# Mutating a minibinder against a Burkholderia lytic transglycosylase domain protein

The target was a lytic transglycosylase domain-containing protein from the Burkholderia cepacia complex.

Target sequence: MWIRFLSVWLTATFLVVQPRAALADCFDDAASFHHVNPVILRAIAIVESGGKTDATNRNSNGSVDYGMMQINSIHLPSLARYGIGKADLYNGCKSVYLGAWILRRSIDRYGNTWEAVGTYNSSTPVYRDRYAAKIKAMVNRLLTQGNGDQK

Starting binder sequence: MPSGARIDEEALEELLMRIREISGLSAEEFRELVEAVEELEGTEFYDPESGTFSAAAVLDVLREFFRSRGVSDEEVFLAILKAMPPDQ

None of these binders was made or assayed, so every structure and every effect on binding is a prediction.

## The binder's helices and loops

Trial 1 put E75M + L81K into helix 4 of the starting binder, and the result ranked lower. One mutation removed a negative charge, while the other replaced a hydrophobic side chain with a positive one. Neither design could be placed reliably on the target, so contacts could not explain the drop. The starting design remained the parent, the best so far and the basis for the next trial.

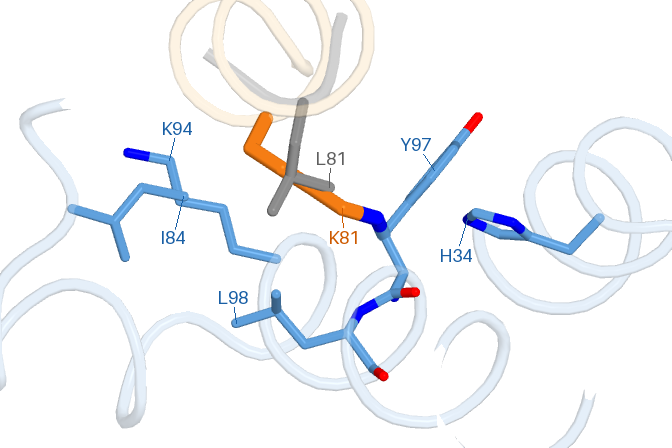
Binder mutation L81K near target I84, K94, Y97 and L98, with the old side chain gray, the new one orange and target residues blue. The close-ups each come from a single predicted structure, whose polar contacts are dashed; some don't hold up in repeat predictions, and the text doesn't count them.

With A5V + L59Y, trial 2 was far more likely to bind, by the model, and became the parent. The binder now had a defined position. Its V5, in the N-terminal loop, lay against target A21 and D25 and made a backbone hydrogen bond to D29. Binder Y59, on helix 3, met target F33 and Y97. Valine adds nonpolar surface and a tyrosine ring suits aromatic neighbours, so either or both could have helped.

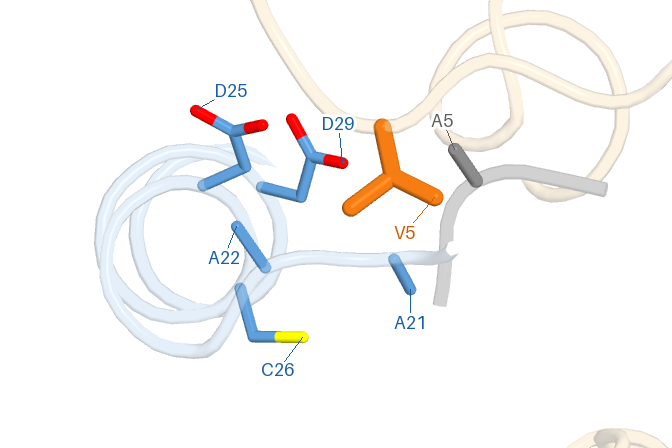
Binder mutation A5V with target A21, D25, C26 and D29.

Trial 3, E13A + S50A, ranked about level with the parent and was not kept. Binder E13, on helix 1, had rested against target I3, and alanine gave that up. Loop position 50 had no stable contact in either form. The I3 contact therefore seemed dispensable.

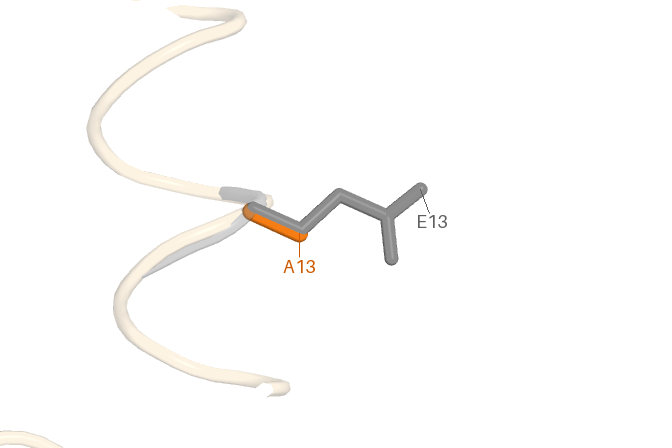
Binder mutation E13A, with the old binder overlaid on the new pose and no target residue near enough to draw.

## The C-terminal tail and the helical faces

Y59L + D87E, in trial 4, ranked far lower and left the binder without a reliable placement. Leucine removed the ring that had met target F33 and Y97. Glutamate lengthened binder D87, a tail residue that had touched target N91 and hydrogen-bonded to the backbone of G92. Keeping a charge does not guarantee keeping a hydrogen bond's geometry, so either mutation could have done the damage.

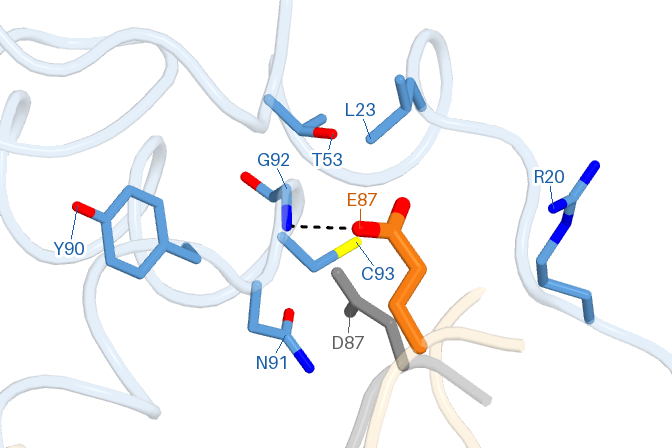
Binder mutation D87E with target Y90, N91, G92 and C93.

Trial 5 combined L81Y + D87H and was much less likely to bind, by the model. In the parent, binder L81 nestled among target I84, K94 and L98, with a backbone hydrogen bond to K94. The variant had no dependable pose. Tyrosine may have been too bulky for that site, or histidine a poor substitute for aspartate beside target G92; the trial did not separate them.

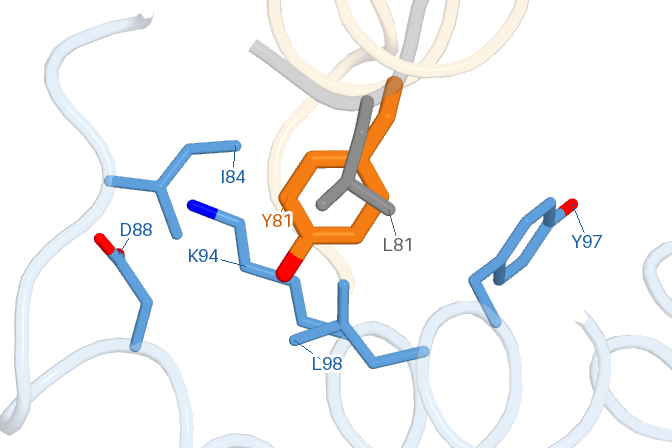
Binder mutation L81Y with target I84, K94, Y97 and L98.

In trial 6, E38L + A56M left the ranking essentially unchanged, and the parent stayed. Binder E38, on helix 2, had only grazed target W2 and I3, and leucine held no lasting contact. On helix 3, binder M56 touched target D29 just as alanine had, so its extra length found no new partner.

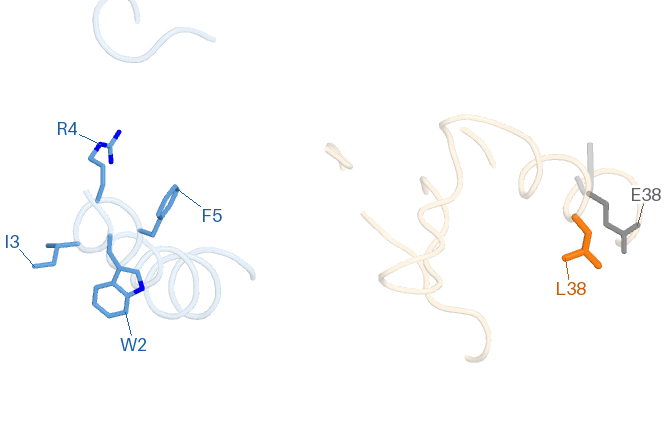
Binder mutation E38L with target W2, I3, R4 and F5.

## Helix 4 opposite target Y82

Trial 7 made the single mutation E75D, which ranked far lower. Binder E75 had leaned on target Y82; aspartate kept that contact and even added a hydrogen bond to it. However, the binder shifted. Its L78 and K82 gained contacts with target L79 and I84, while on helix 3, A56 left target D29, Y59 left target Y97, and R63 lost its hydrogen bond to the backbone of target F33. The shorter side chain may have drawn helix 4 inward at the expense of helix 3, a reminder to judge a new hydrogen bond along with the rest of the interface.

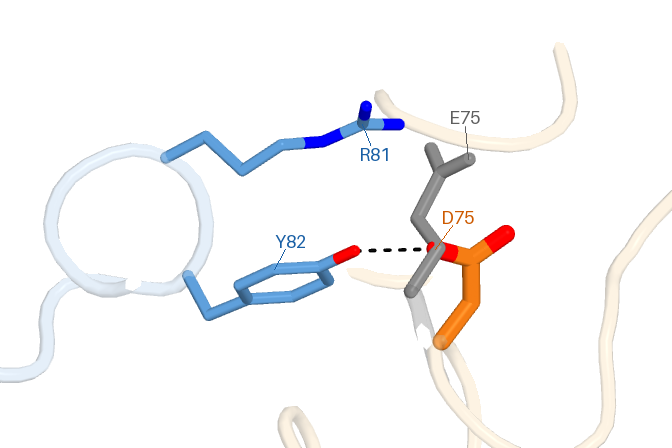
Binder mutation E75D with target R81 and Y82.

The model judged trial 8, E49Y + E75L, less likely to bind. Binder loop position 49 had no stable contact before or after, and L75 still met target Y82. The pose moved again, bringing binder S3 and R18 into hydrogen bonds with target D29 and the Y82 backbone, respectively. Meanwhile, target D29 lost its hydrogen bond to binder V5 and its contact with A56, and target Y97 lost binder Y59. The new contacts apparently did not make up for the old ones.

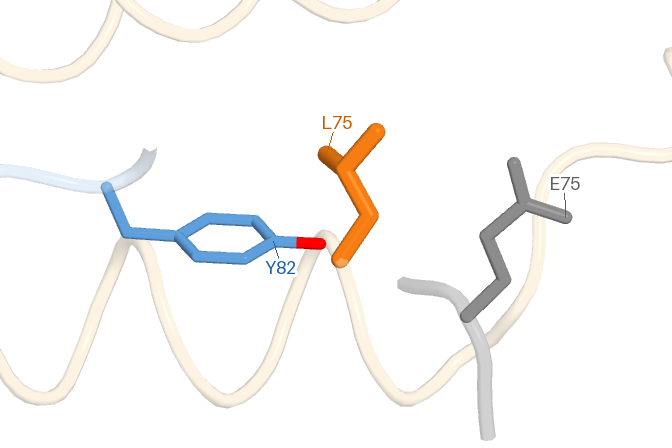
Binder mutation E75L beside target Y82, with the old binder overlaid on the new pose.

## Helix 3, helix 4 and the flanking loops

A56L alone ranked higher in trial 9 and was carried forward. Alanine had reached only target D29, whereas leucine, with a shift in pose, also reached S32 and F33. Its branched, nonpolar end probably fitted this stretch of target helix well. Size alone seemed insufficient, since methionine had not reached those extra residues in trial 6.

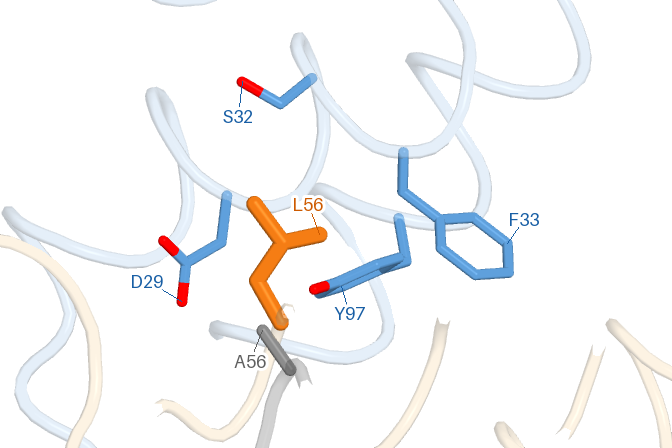
Binder mutation A56L with target D29, S32, F33 and Y97.

Trial 10 added E39A + S50T to this new parent and ranked about the same. Although the pose moved, neither binder position, on helix 2 and in a loop, engaged the target steadily before or after. Neither mutation was retained.

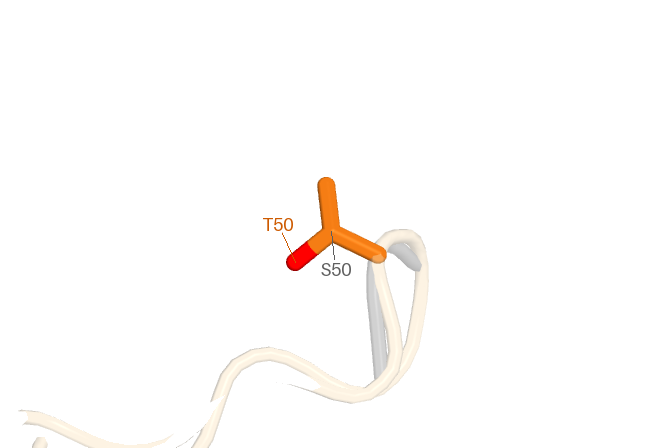
Binder mutation S50T, with the old binder overlaid on the new pose and no target residue within drawing range.

After E75L + P85M, in trial 11, the binder was far less likely to bind, by the model, and its position became uncertain. The parent's E75 had touched target Y82, and its P85 backbone had hydrogen-bonded to target N91. Proline restricts the backbone, so methionine may have loosened the tail. But E75L had already appeared in a lower-ranked pair, and the loss could not be assigned to P85M alone.

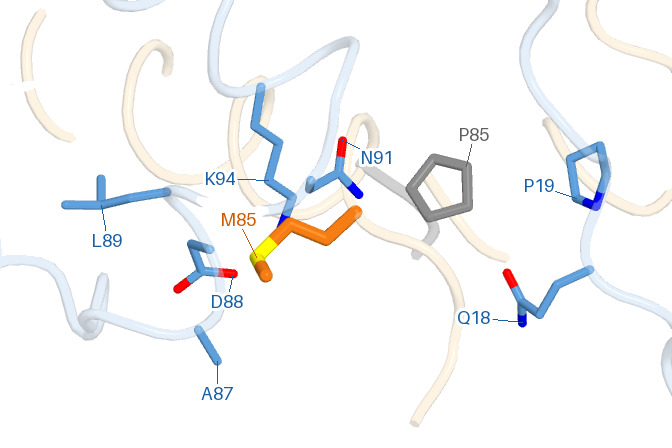
Binder mutation P85M near target D88, N91 and K94, with the variant overlaid on the earlier design's pose.

Trial 12, A79F + P86E, came out roughly even, leaving the parent in place. Binder F79 reached target Y82, where alanine had made no stable contact, and position 86 only brushed target N91 either way. In the shifted pose, binder K82 and M84 picked up target I84 and C93, while binder L56 lost target S32. Additional contacts did not in themselves raise the ranking.

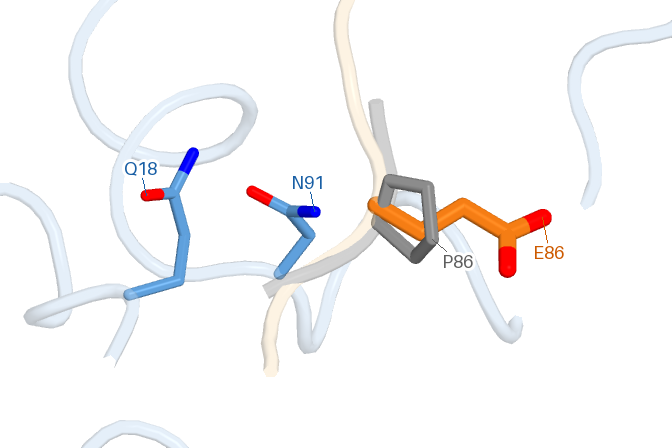
Binder mutation P86E with target Q18 and N91.

A55H + D87N ranked far below the parent in trial 13. Binder H55 skimmed target D29, which alanine had not engaged. Binder N87 kept only a faint touch on target N91 and lost the hydrogen bond to the G92 backbone. Elsewhere, binder E38 gained target M1 and binder V5 lost target C26. Aspartate's short, charged side chain is a good partner for a backbone NH, which could explain why glutamate, histidine and asparagine all fared badly here, although each came with a second mutation.

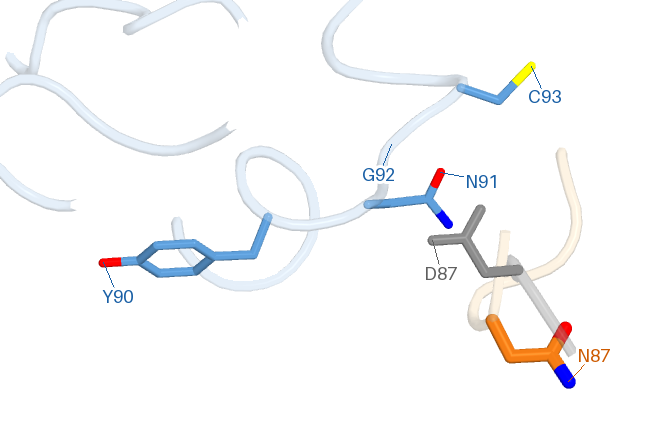
Binder mutation D87N with target Y90, N91, G92 and C93.

Trial 14 introduced G4N + L56V and ranked lower. Binder V56 kept target D29 and F33 but fell short of S32. Binder G4 had lightly touched target D25 and D29, and asparagine grazed only D29. As the pose changed, binder V5 came off target D25 and C26, and binder K82 lost its hydrogen bond to the backbone of target G83. Valine's shorter reach and the loss of glycine's flexibility were both plausible causes.

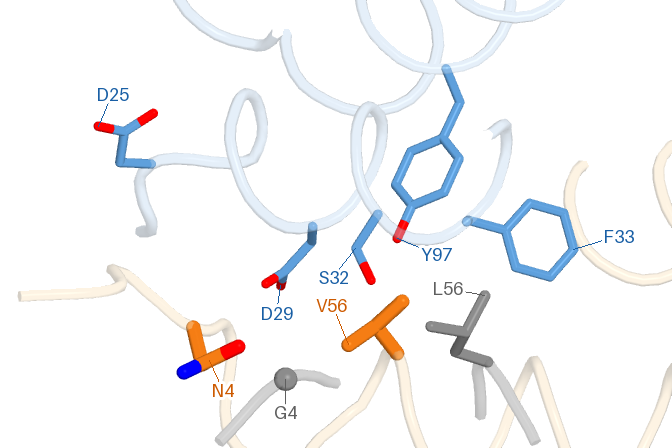
Binder mutations G4N + L56V with target D25, D29, S32 and F33.

S68A, in trial 15, made no appreciable difference to the ranking and was set aside. This helix 3 position had no steady target partner as either residue. The binder nevertheless moved, losing its E75 contact with target Y82 and its K82 hydrogen bond to target G83. Neither contact therefore seemed essential, which also cautioned against explaining position 75 by Y82 contact alone.

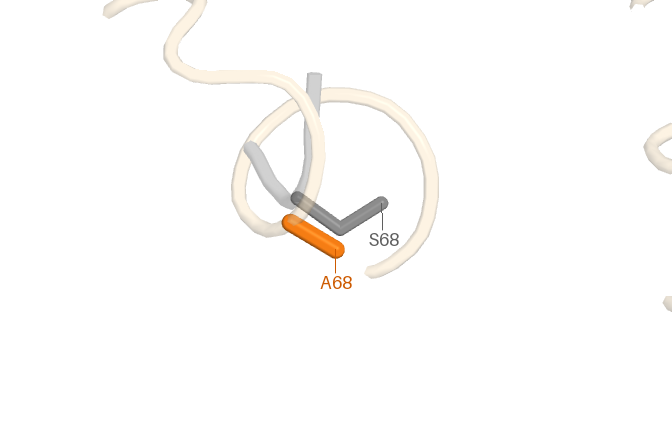
Binder mutation S68A, with no target residue close enough to show.

By the model, V5A + L56A made trial 16 far less likely to bind. Binder V5 had covered target A21, D25 and C26 and hydrogen-bonded through its backbone to D29; alanine merely rested against D29. Binder position 56 went from contacting target D29, S32 and F33 to scarcely reaching S32. In the altered pose, binder Y59 lost target Y97 and binder R63 lost its packing against target F33. Binder L81 gained target Y97 but dropped its backbone hydrogen bond to K94. Shrinking both side chains seemed to undermine contacts well beyond their own.

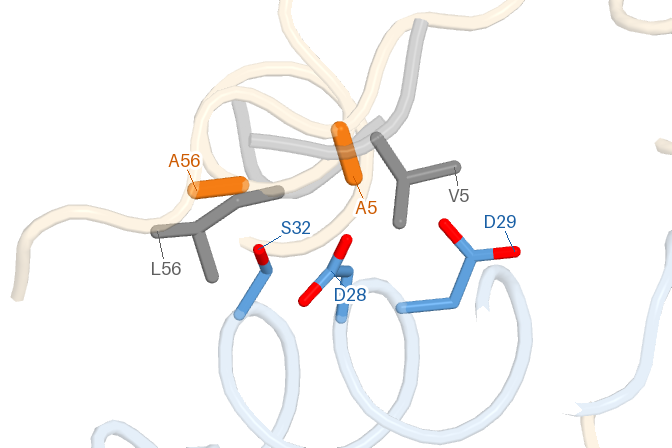
Binder mutations V5A + L56A near target D28, D29 and S32, with the old binder overlaid on the new pose.

## Around the helical contact surface

Trial 17, L62A + V76A, ranked higher and became the parent. Neither position, on helices 3 and 4, held a stable target contact before or after. The differences lay elsewhere: binder L78 gained target W101 and binder K82 gained target I84, while binder I80 left target F33. Smaller side chains may have let the helices settle differently, but the contacts did not establish this or show which mutation mattered.

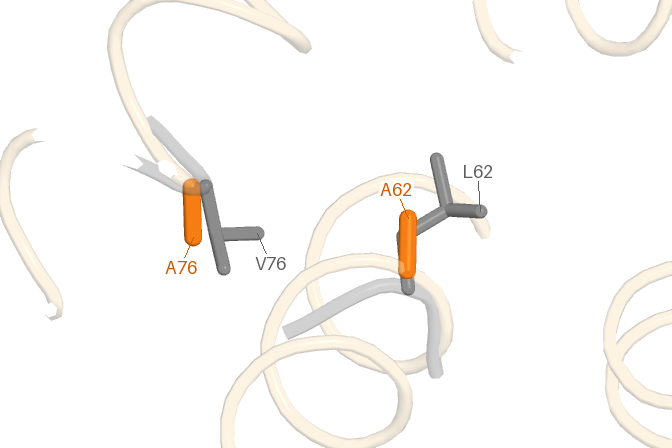
Binder mutations L62A + V76A, with no target residue near enough to draw.

With D60L, trial 18 ranked on a par with the parent and was not adopted. Binder D60, on helix 3, had just brushed target F33, and leucine sat more fully against it. A nonpolar side chain suits an aromatic ring, but this one brought no clear predicted benefit.

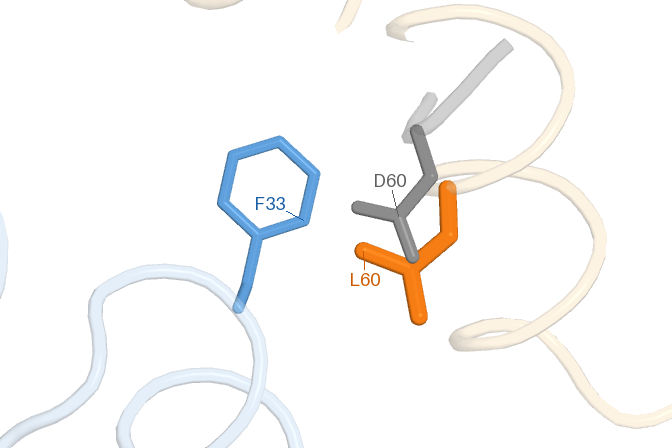
Binder mutation D60L with target F33.

## The interface as a whole

The best design was that of trial 17. It carried A5V + A56L + L59Y + L62A + V76A, ranked far above the start, and had a confidently predicted interface.

Final binder sequence: MPSGVRIDEEALEELLMRIREISGLSAEEFRELVEAVEELEGTEFYDPESGTFSALAVYDVAREFFRSRGVSDEEAFLAILKAMPPDQ

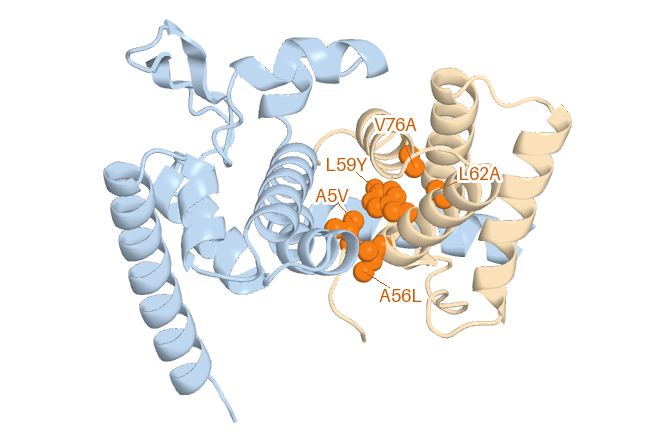
The final complex, with the target pale blue, the binder pale orange and side chains that differ from the start as orange spheres.

Along the target helix from D25 to F33, the predictions favored nonpolar side chains with enough reach: valine at binder position 5 and leucine at 56. They also favored tyrosine at 59, against target F33 and Y97, with binder R63 hydrogen-bonding to the F33 backbone nearby. Of these, only leucine at 56 was shown to help on its own.

Helix 4 supplied a broad hydrophobic face, with binder F77, L78 and L81 covering a patch that included target F33, Y82, I84, Y97, L98 and W101. Around it, binder E74 met target W101, binder K82 formed a salt bridge with target D88, and binder M84 lay on target K94 and Y97. Apart from L81, these binder residues were never varied, so their roles rested on the modelled structure alone. The predictions also favored keeping glutamate at 75, and proline at 85 and aspartate at 87 beside target N91 and G92.

The changes to avoid, by the model, were shortening binder E75 and trimming V5 and L56 together. Every pair that replaced E75, L81, P85 or D87 also ranked lower, even when the substitution looked conservative. Mutations away from the target were mostly neutral, though the predictions favored alanines at 62 and 76 as a pair.